User: Which surface of this bacterial BFN domain-containing protein does my 89-residue minibinder cover?

Target: MNTSVIQVTVKGVMPTVNGCAVFLGNDDKVFVIYVDHSVGNAISMAINGVKKERPLTHDLISSMLIGLEAKISRIVINDKQESTFFARIFIEMSNEVDTKIIELDARPSDSIVLSLQNNVPIYVAEQVFTTTEDMSSILERVLKQQSDEQEGK

Starting binder: DEDEDDEDDLELERLLRRELYMAILELAIYYMDELRDLARNGEITEEERKRRVDIIENKFDQAMDGEDAEEIEEFKDALQERFDDLLDR

In silico complex, binder last:
Amino acid sequence: MNTSVIQVTVKGVMPTVNGCAVFLGNDDKVFVIYVDHSVGNAISMAINGVKKERPLTHDLISSMLIGLEAKISRIVINDKQESTFFARIFIEMSNEVDTKIIELDARPSDSIVLSLQNNVPIYVAEQVFTTTEDMSSILERVLKQQSDEQEGK
Amino acid sequence: DEDEDDEDDLELERLLRRELYMAILELAIYYMDELRDLARNGEITEEERKRRVDIIENKFDQAMDGEDAEEIEEFKDALQERFDDLLDR
Repeated sequence: MNTSVIQVTVKGVMPTVNGCAVFLGNDDKVFVIYVDHSVGNAISMAINGVKKERPLTHDLISSMLIGLEAKISRIVINDKQESTFFARIFIEMSNEVDTKIIELDARPSDSIVLSLQNNVPIYVAEQVFTTTEDMSSILERVLKQQSDEQEGK
Repeated sequence: DEDEDDEDDLELERLLRRELYMAILELAIYYMDELRDLARNGEITEEERKRRVDIIENKFDQAMDGEDAEEIEEFKDALQERFDDLLDR
């Protein structure tokens, strides 16, 4: 019930045949979320910061938050059921009297894009993190292959 | 058949290898996730899941070490067949 969280960062984003692997983790463990190509591309563009093609929807969401004088404070990947991960976006709205916290159910993929665009932390519920498979060895090999391709032909 | 043909062949080879690496990564993720589900459902033990994951990781490394697109494709096909065996209930 009580949810401890672990902060993670995006360790890699790798296209696959039918989608995109998004690697999330820390120094101890990396896990993977499989997302579709379009959102995987959006995550990649958010990481690089200067791609010409940008997701329209995520930009619109950010503009709406600015207009509402609200900001994203963090995202939490809070659950996994079978192969599906779930996330919550935490939004702070302040006025002269109070600060209100709004929790939104969201896809982890969209939440990650917004986290990167808004420079806010990504958290994972401890129970989710501990039950995922450690993909560190897979990621290391993929990153080595990418590096080799850039250096050699 | 001259140097231009060699350059075109090298570029095609790089593109094919990239496509194959993408496919191999997708297979590894798929099978590791399926093994996790089998263990979560009680169909295999956690010890057996870890053993099979180690096999997938070793086979993944072997496939990524392929010398050219044809060799990598042969590894991909062998890996897929082997991974299917690892999911056999």

Model: It covers a patch of target strands and loops, including M14 to N18, V32, Y34 and T131 to M135, along with a helix bearing I138, R141, V142 and Q145. The binder meets this partly hydrophobic, partly polar surface with its first two helices. Every structure here, and every gain, loss or lack of change, is computed rather than measured.

User: What does R36K do to the starting design?

Model: Predicted binding is stronger, making this the current lead. On the binder's first helix, R36 hydrogen bonds to the backbone of target T131. Lysine instead lies along T131, T132 and E133, and binder I29 and R40 gain contact with target Y34 and T131. A better fit against this loop may outweigh the costs: K36 sits near the target's positive K29, binder E26 loses its hydrogen bond to Y34, and binder D33 loses its links to K80 and S83.

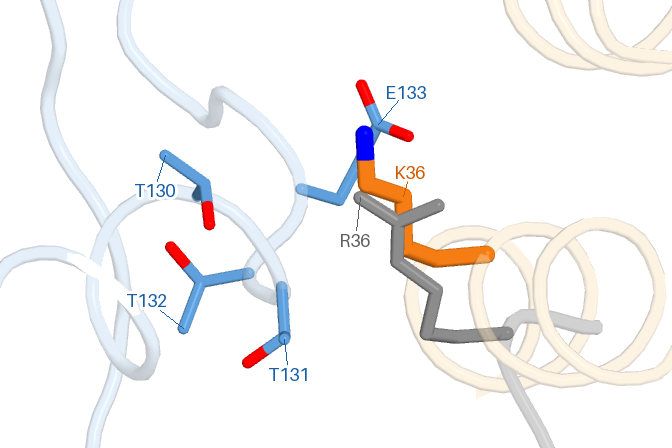
R36K beside target T130 to E133, with the old side chain gray, the new one orange and target residues blue. Here and below, any dashes link polar atoms that lie close in one sampled model; a bond that most other predictions lack is treated as absent in the text.

User: What happens if Y21R/L79M is added?

Model: Predicted binding strengthens again, and both mutations join the current lead. Binder Y21, on the first helix, rests against target Q145 and hydrogen bonds to it. Arginine gives up that bond but keeps the packing, and its positive tip pairs with target E149. Position 79, on the third helix, has no persistent target contact with either residue. Arginine is the likelier contributor, though this step cannot separate the two.

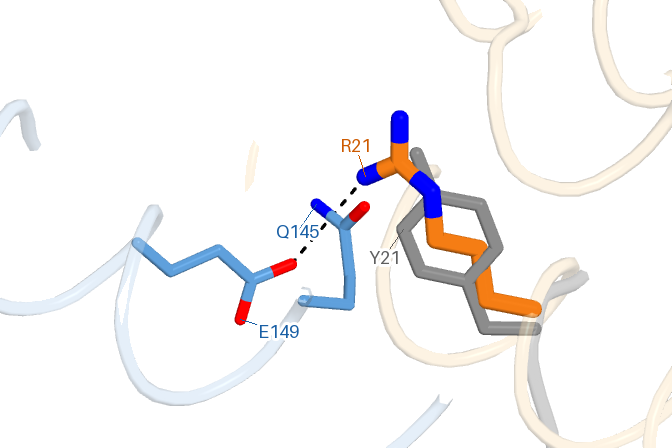
Y21R with target Q145 and E149.

User: And A23E/R40Q?

Model: This pair also gives stronger predicted binding and is carried forward in the current lead. Both sit on the binder's first helix. A23 only grazes target V17, whereas the longer glutamate packs against it. Q40 keeps arginine's contact with target T131 and adds a hydrogen bond to its backbone, a natural partner for an amide. Binder E57 also settles against target S137. Either mutation could account for the gain.

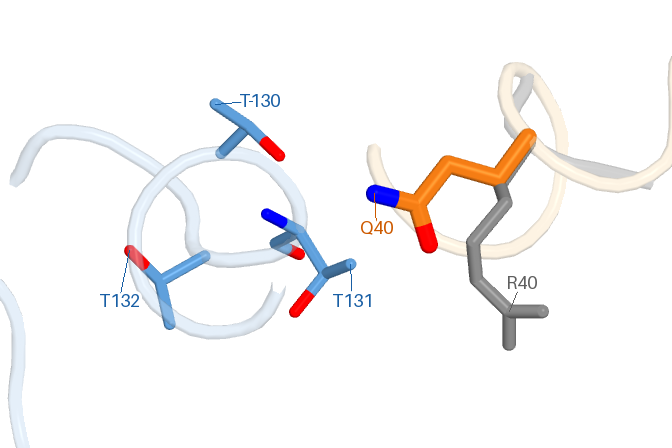
R40Q with target T130, T131 and T132.

User: How does A28D/F60Y fare?

Model: Predicted binding is far weaker, so the current lead stays. Binder F60, on the second helix, lies against target I138, R141 and V142, but tyrosine retains only R141. On the first helix, aspartate presses against I138, which alanine hardly reaches. Binder M22 also loses target P15 and T16, and R18 replaces R21 as the binder's partner for E149. Putting a charge and a hydroxyl by a hydrophobic patch is probably costly, although the share of each is unknown.

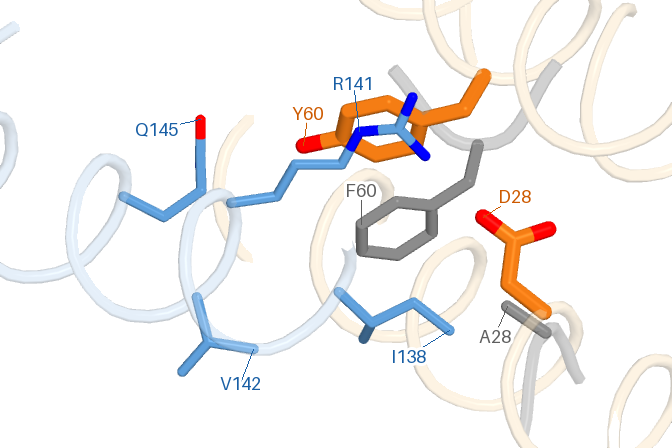
A28D/F60Y with target I138, R141, V142 and Q145.

User: What about I29L?

Model: Predicted binding is about the same, and the current lead keeps isoleucine. From the binder's first helix, I29 contacts target V32, Y34 and M135. Leucine preserves these and reaches target F23 as well. The site seems to accept either hydrophobic shape, with no evident reward for the extra contact.

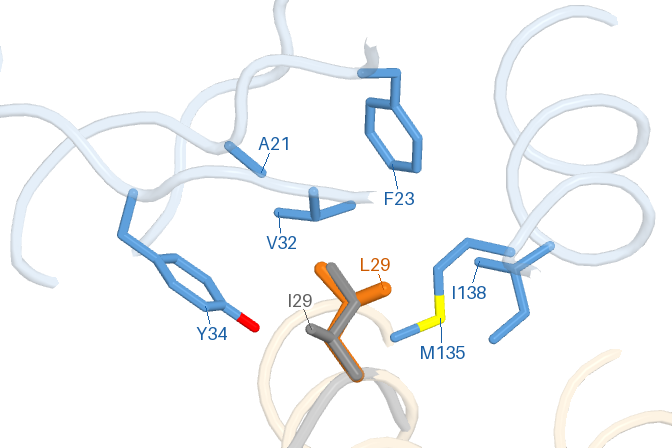
I29L among target A21, F23, V32, Y34, M135 and I138.

User: What is the effect of M64R/D65E?

Model: It weakens predicted binding and is not kept. On the binder's second helix, M64 packs against target R141 and Q145 and hydrogen bonds to R141 through its backbone, while D65 forms a salt bridge with R141. R64 turns to Q145, packing and hydrogen bonding there, and E65 has no lasting contact. Binder D61 picks up a salt bridge to R141, but E26 and E57 lose packing on target N18 and S137. The looser hold around R141 may explain the decline, though neither mutation is tested alone.

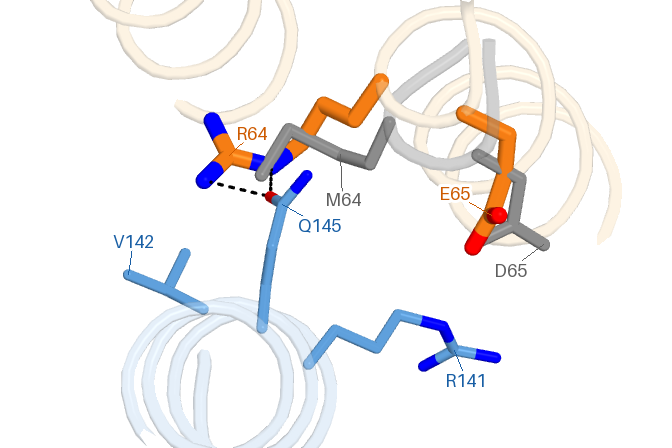
M64R/D65E with target R141, V142 and Q145.

User: What comes of R21S?

Model: Predicted binding is weaker, so arginine stays. Binder R21 lies along target Q145 and pairs with E149, while serine keeps hold of neither. Since the original tyrosine also reaches Q145, this position appears to need a side chain long enough to span the gap.

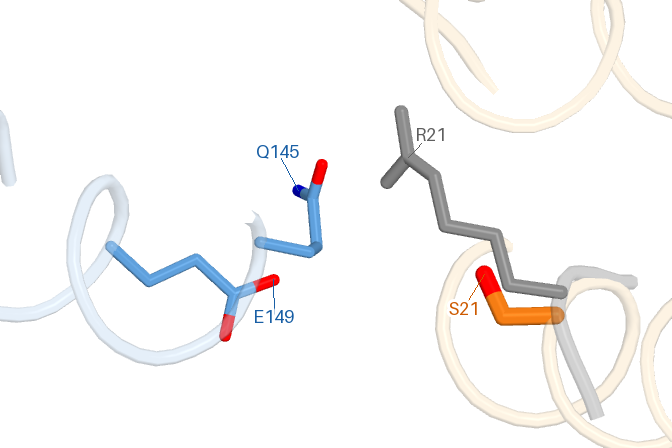
R21S with target Q145 and E149.

User: How about M22Q?

Model: There is little change in predicted binding, and the current lead stands. Binder M22, on the first helix, covers target P15, T16 and V17. Glutamine, similar in length but polar, keeps P15 and T16 and lets go of V17. The salt bridge from binder R21 to target E149 also disappears, which suggests that losing this bridge is not the whole explanation for the R21S result.

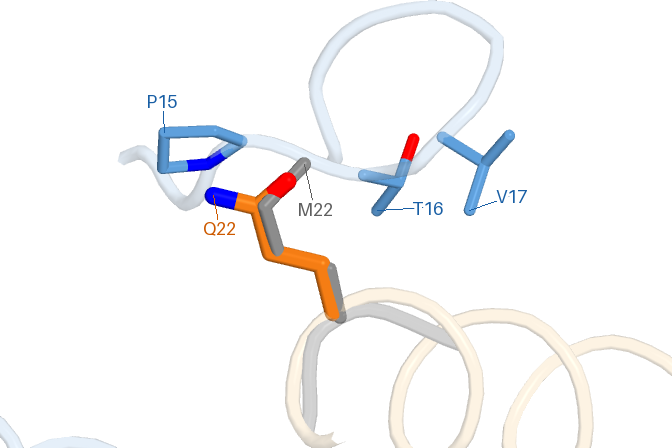
M22Q with target P15, T16 and V17.

User: What does E19Y/D33Q do?

Model: Predicted binding stays roughly level, so neither is adopted. On the binder's first helix, E19 has no regular partner, while tyrosine reaches target V17. D33 only brushes target E133 and M135, whereas glutamine hydrogen bonds to the backbone of T131 and E133. Meanwhile, binder Q40 shifts its bond from T131 to the T130 backbone, and E26 loses packing on target N18. The gains and losses may simply offset one another.

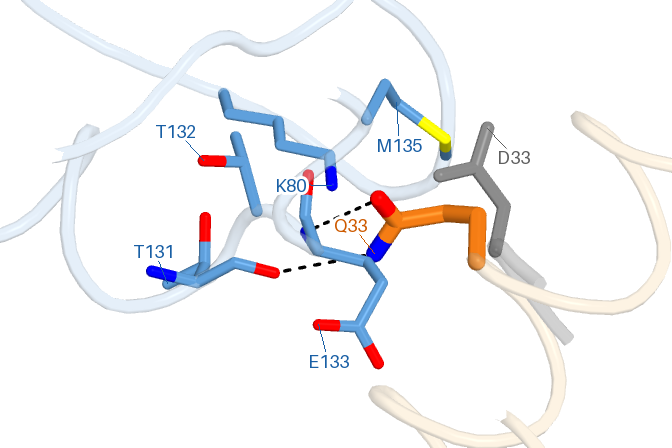
D33Q with target K80, T131, T132, E133 and M135.

User: And F60R?

Model: Weaker binding is predicted, and the current lead keeps phenylalanine. Arginine hydrogen bonds to target S137 but abandons the ring's packing on I138, R141 and V142. Binder L25 and I29 move onto I138, while M22 and E23 lose target T16 and V17, and R21 loses its bridge to E149. This mutation is made alone, so the cost traces to position 60. A positive side chain probably suits neither the hydrophobic patch nor the neighboring R141.

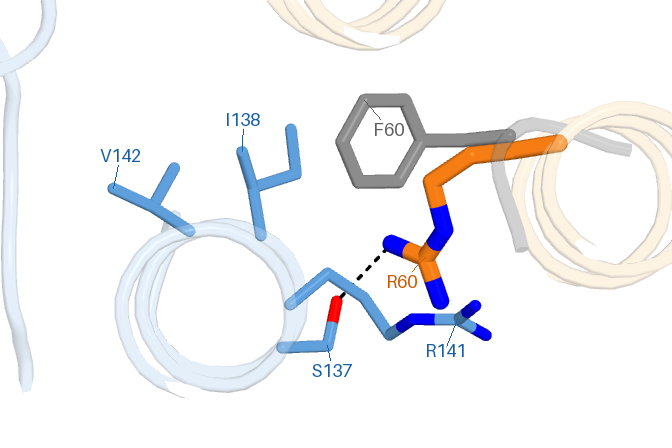
F60R with target S137, I138, R141 and V142.

User: What happens with L35F?

Model: Predicted binding is essentially unchanged, and the mutation is left out. Neither residue at this position on the binder's first helix makes sustained contact with the target. Elsewhere, binder E26 gains contacts with target Y34 and the N18 backbone, while R21 loses its bridge to E149 and D61 loses R141. The larger ring seems tolerated without adding to the interface itself.

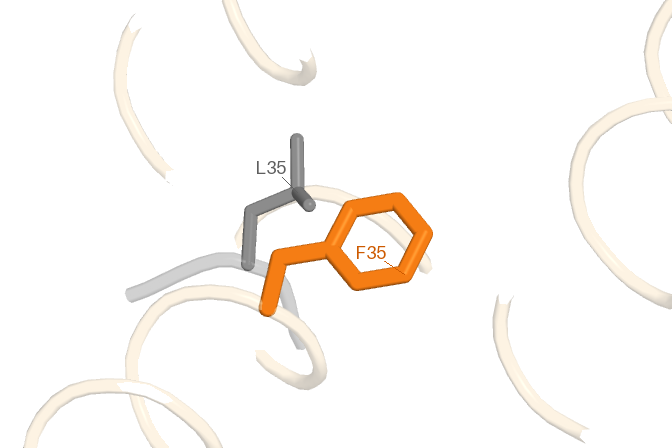
L35F, with no target residue near enough to be drawn.

User: How does K36E/Q40H turn out?

Model: Predicted binding is comparable, leaving the current lead in place. Glutamate at binder position 36 removes the like-charge encounter with target K29 and forms a salt bridge with K80, keeping T131 and T132 but losing E133. Histidine at 40 gives up glutamine's packing and backbone bond at T131. Binder R21 also leaves E149 for the vicinity of the positive R141. Better charge pairing at 36 may be cancelled by these losses, but the pair cannot establish that.

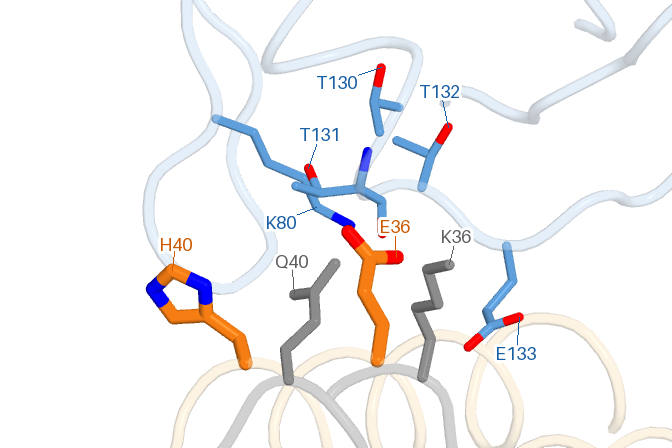
K36E/Q40H with target K80 and T130 to E133.

User: What about L25I/D61E?

Model: It makes little difference to predicted binding and is not carried forward. Binder L25, on the first helix, touches target M14, T16 and V142, and isoleucine keeps M14 and V142. On the second helix, D61 rests against target R141, while the longer glutamate forms a salt bridge with it. Among other shifts, binder I29 gains target I138, E23 loses V17, and R21 loses its bridge to E149. These conservative swaps appear to trade contacts evenly.

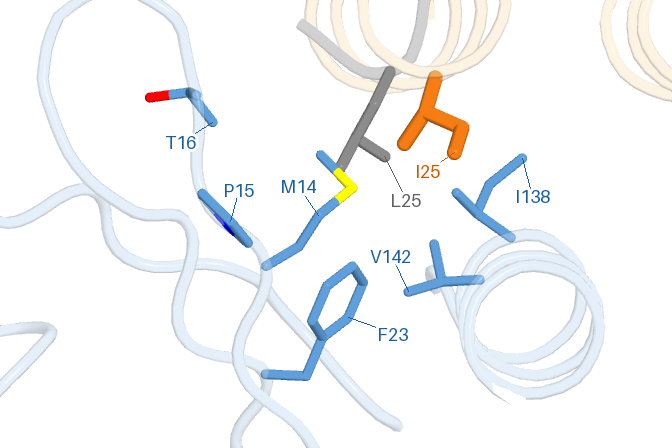
L25I with target M14, P15, T16, F23, I138 and V142.

User: And I29V?

Model: Predicted binding holds about steady, and the current lead is unchanged. Valine is smaller than isoleucine yet still meets target V32, Y34 and M135. Nearby, binder E26 exchanges its bond to the V17 backbone for bonds to T16 and the N18 backbone, and rests against Y34. Together with I29L, this suggests some freedom of size and branching among aliphatic residues here.

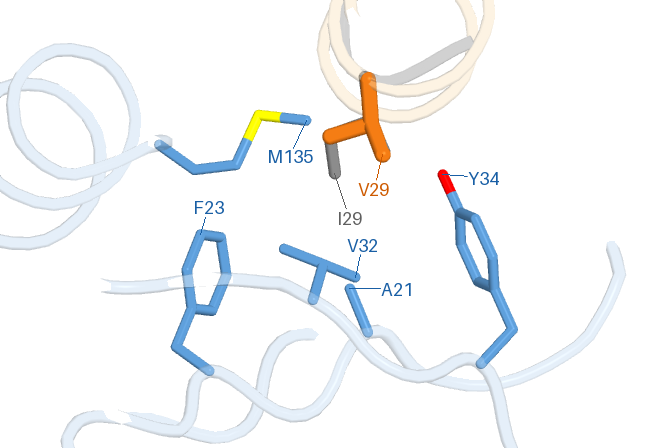
I29V among target A21, F23, V32, Y34 and M135.

User: What does F60Y/D61S do?

Model: Predicted binding is weaker, so the pair is dropped. Binder Y60 keeps target I138 and R141 but loses V142. Serine at 61 scarcely reaches R141, where aspartate packs, and binder R21 loses its bridge to E149. Every replacement of F60 gives up V142, which hints that the plain ring fits best. However, tyrosine is never tested alone, and removing a negative charge beside R141 may contribute too.

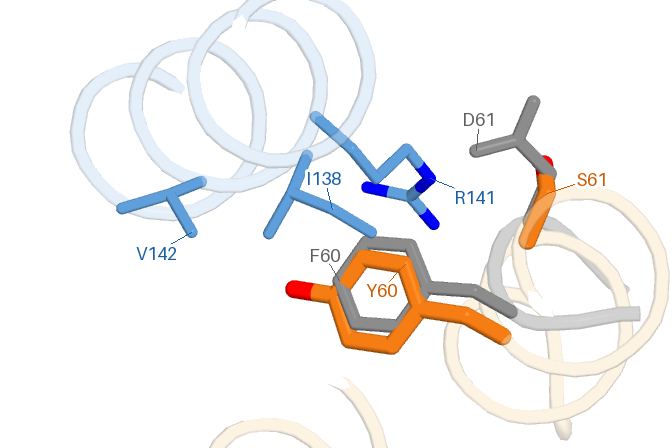
F60Y/D61S with target I138, R141 and V142.

User: Which design is best overall?

Model: It is the current lead, carrying Y21R/A23E/R36K/R40Q/L79M. Its predicted binding is far stronger than the starting design's, and its interface is modelled with confidence.

Final binder: DEDEDDEDDLELERLLRRELRMEILELAIYYMDELKDLAQNGEITEEERKRRVDIIENKFDQAMDGEDAEEIEEFKDAMQERFDDLLDR

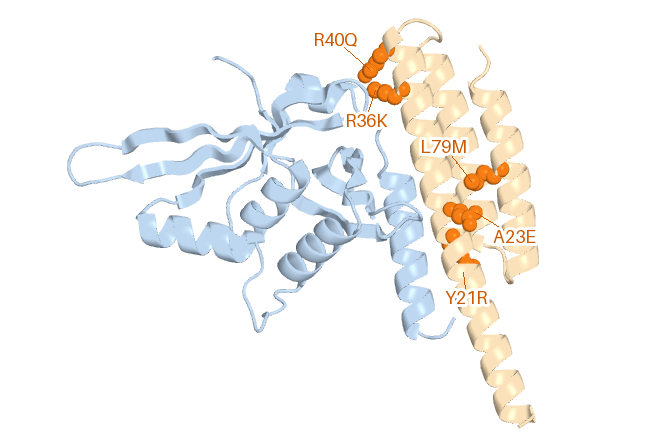
The whole final complex, with the target pale blue, the binder pale orange and side chains that differ from the start as orange spheres.

User: So what does this target want from a binder?

Model: The predictions favor a hydrophobic center on the binder: phenylalanine at 60 against target I138, R141 and V142, and aliphatic residues at 25 and 29 against M14, V32 and Y34. Binder M32 covers target M135 and I138, though it is never varied.

Around that center, they favor a long side chain such as arginine at binder position 21, reaching target Q145 and E149, and keeping binder M64 and D65 beside target R141. Binder K36 and Q40 suit the target's T131 loop, while E23 and E26 meet the loop around V17. The evidence for E23 and Q40 is shared, and E26 is never varied.

The predictions argue against shortening binder position 21 to serine, placing arginine at 60, or making the M64R/D65E swap. Tyrosine at 60 and a charge at 28 also look risky, although both are seen only in paired mutations. An extra hydrogen bond or salt bridge does not reliably strengthen predicted binding, especially when it comes at the expense of hydrophobic packing.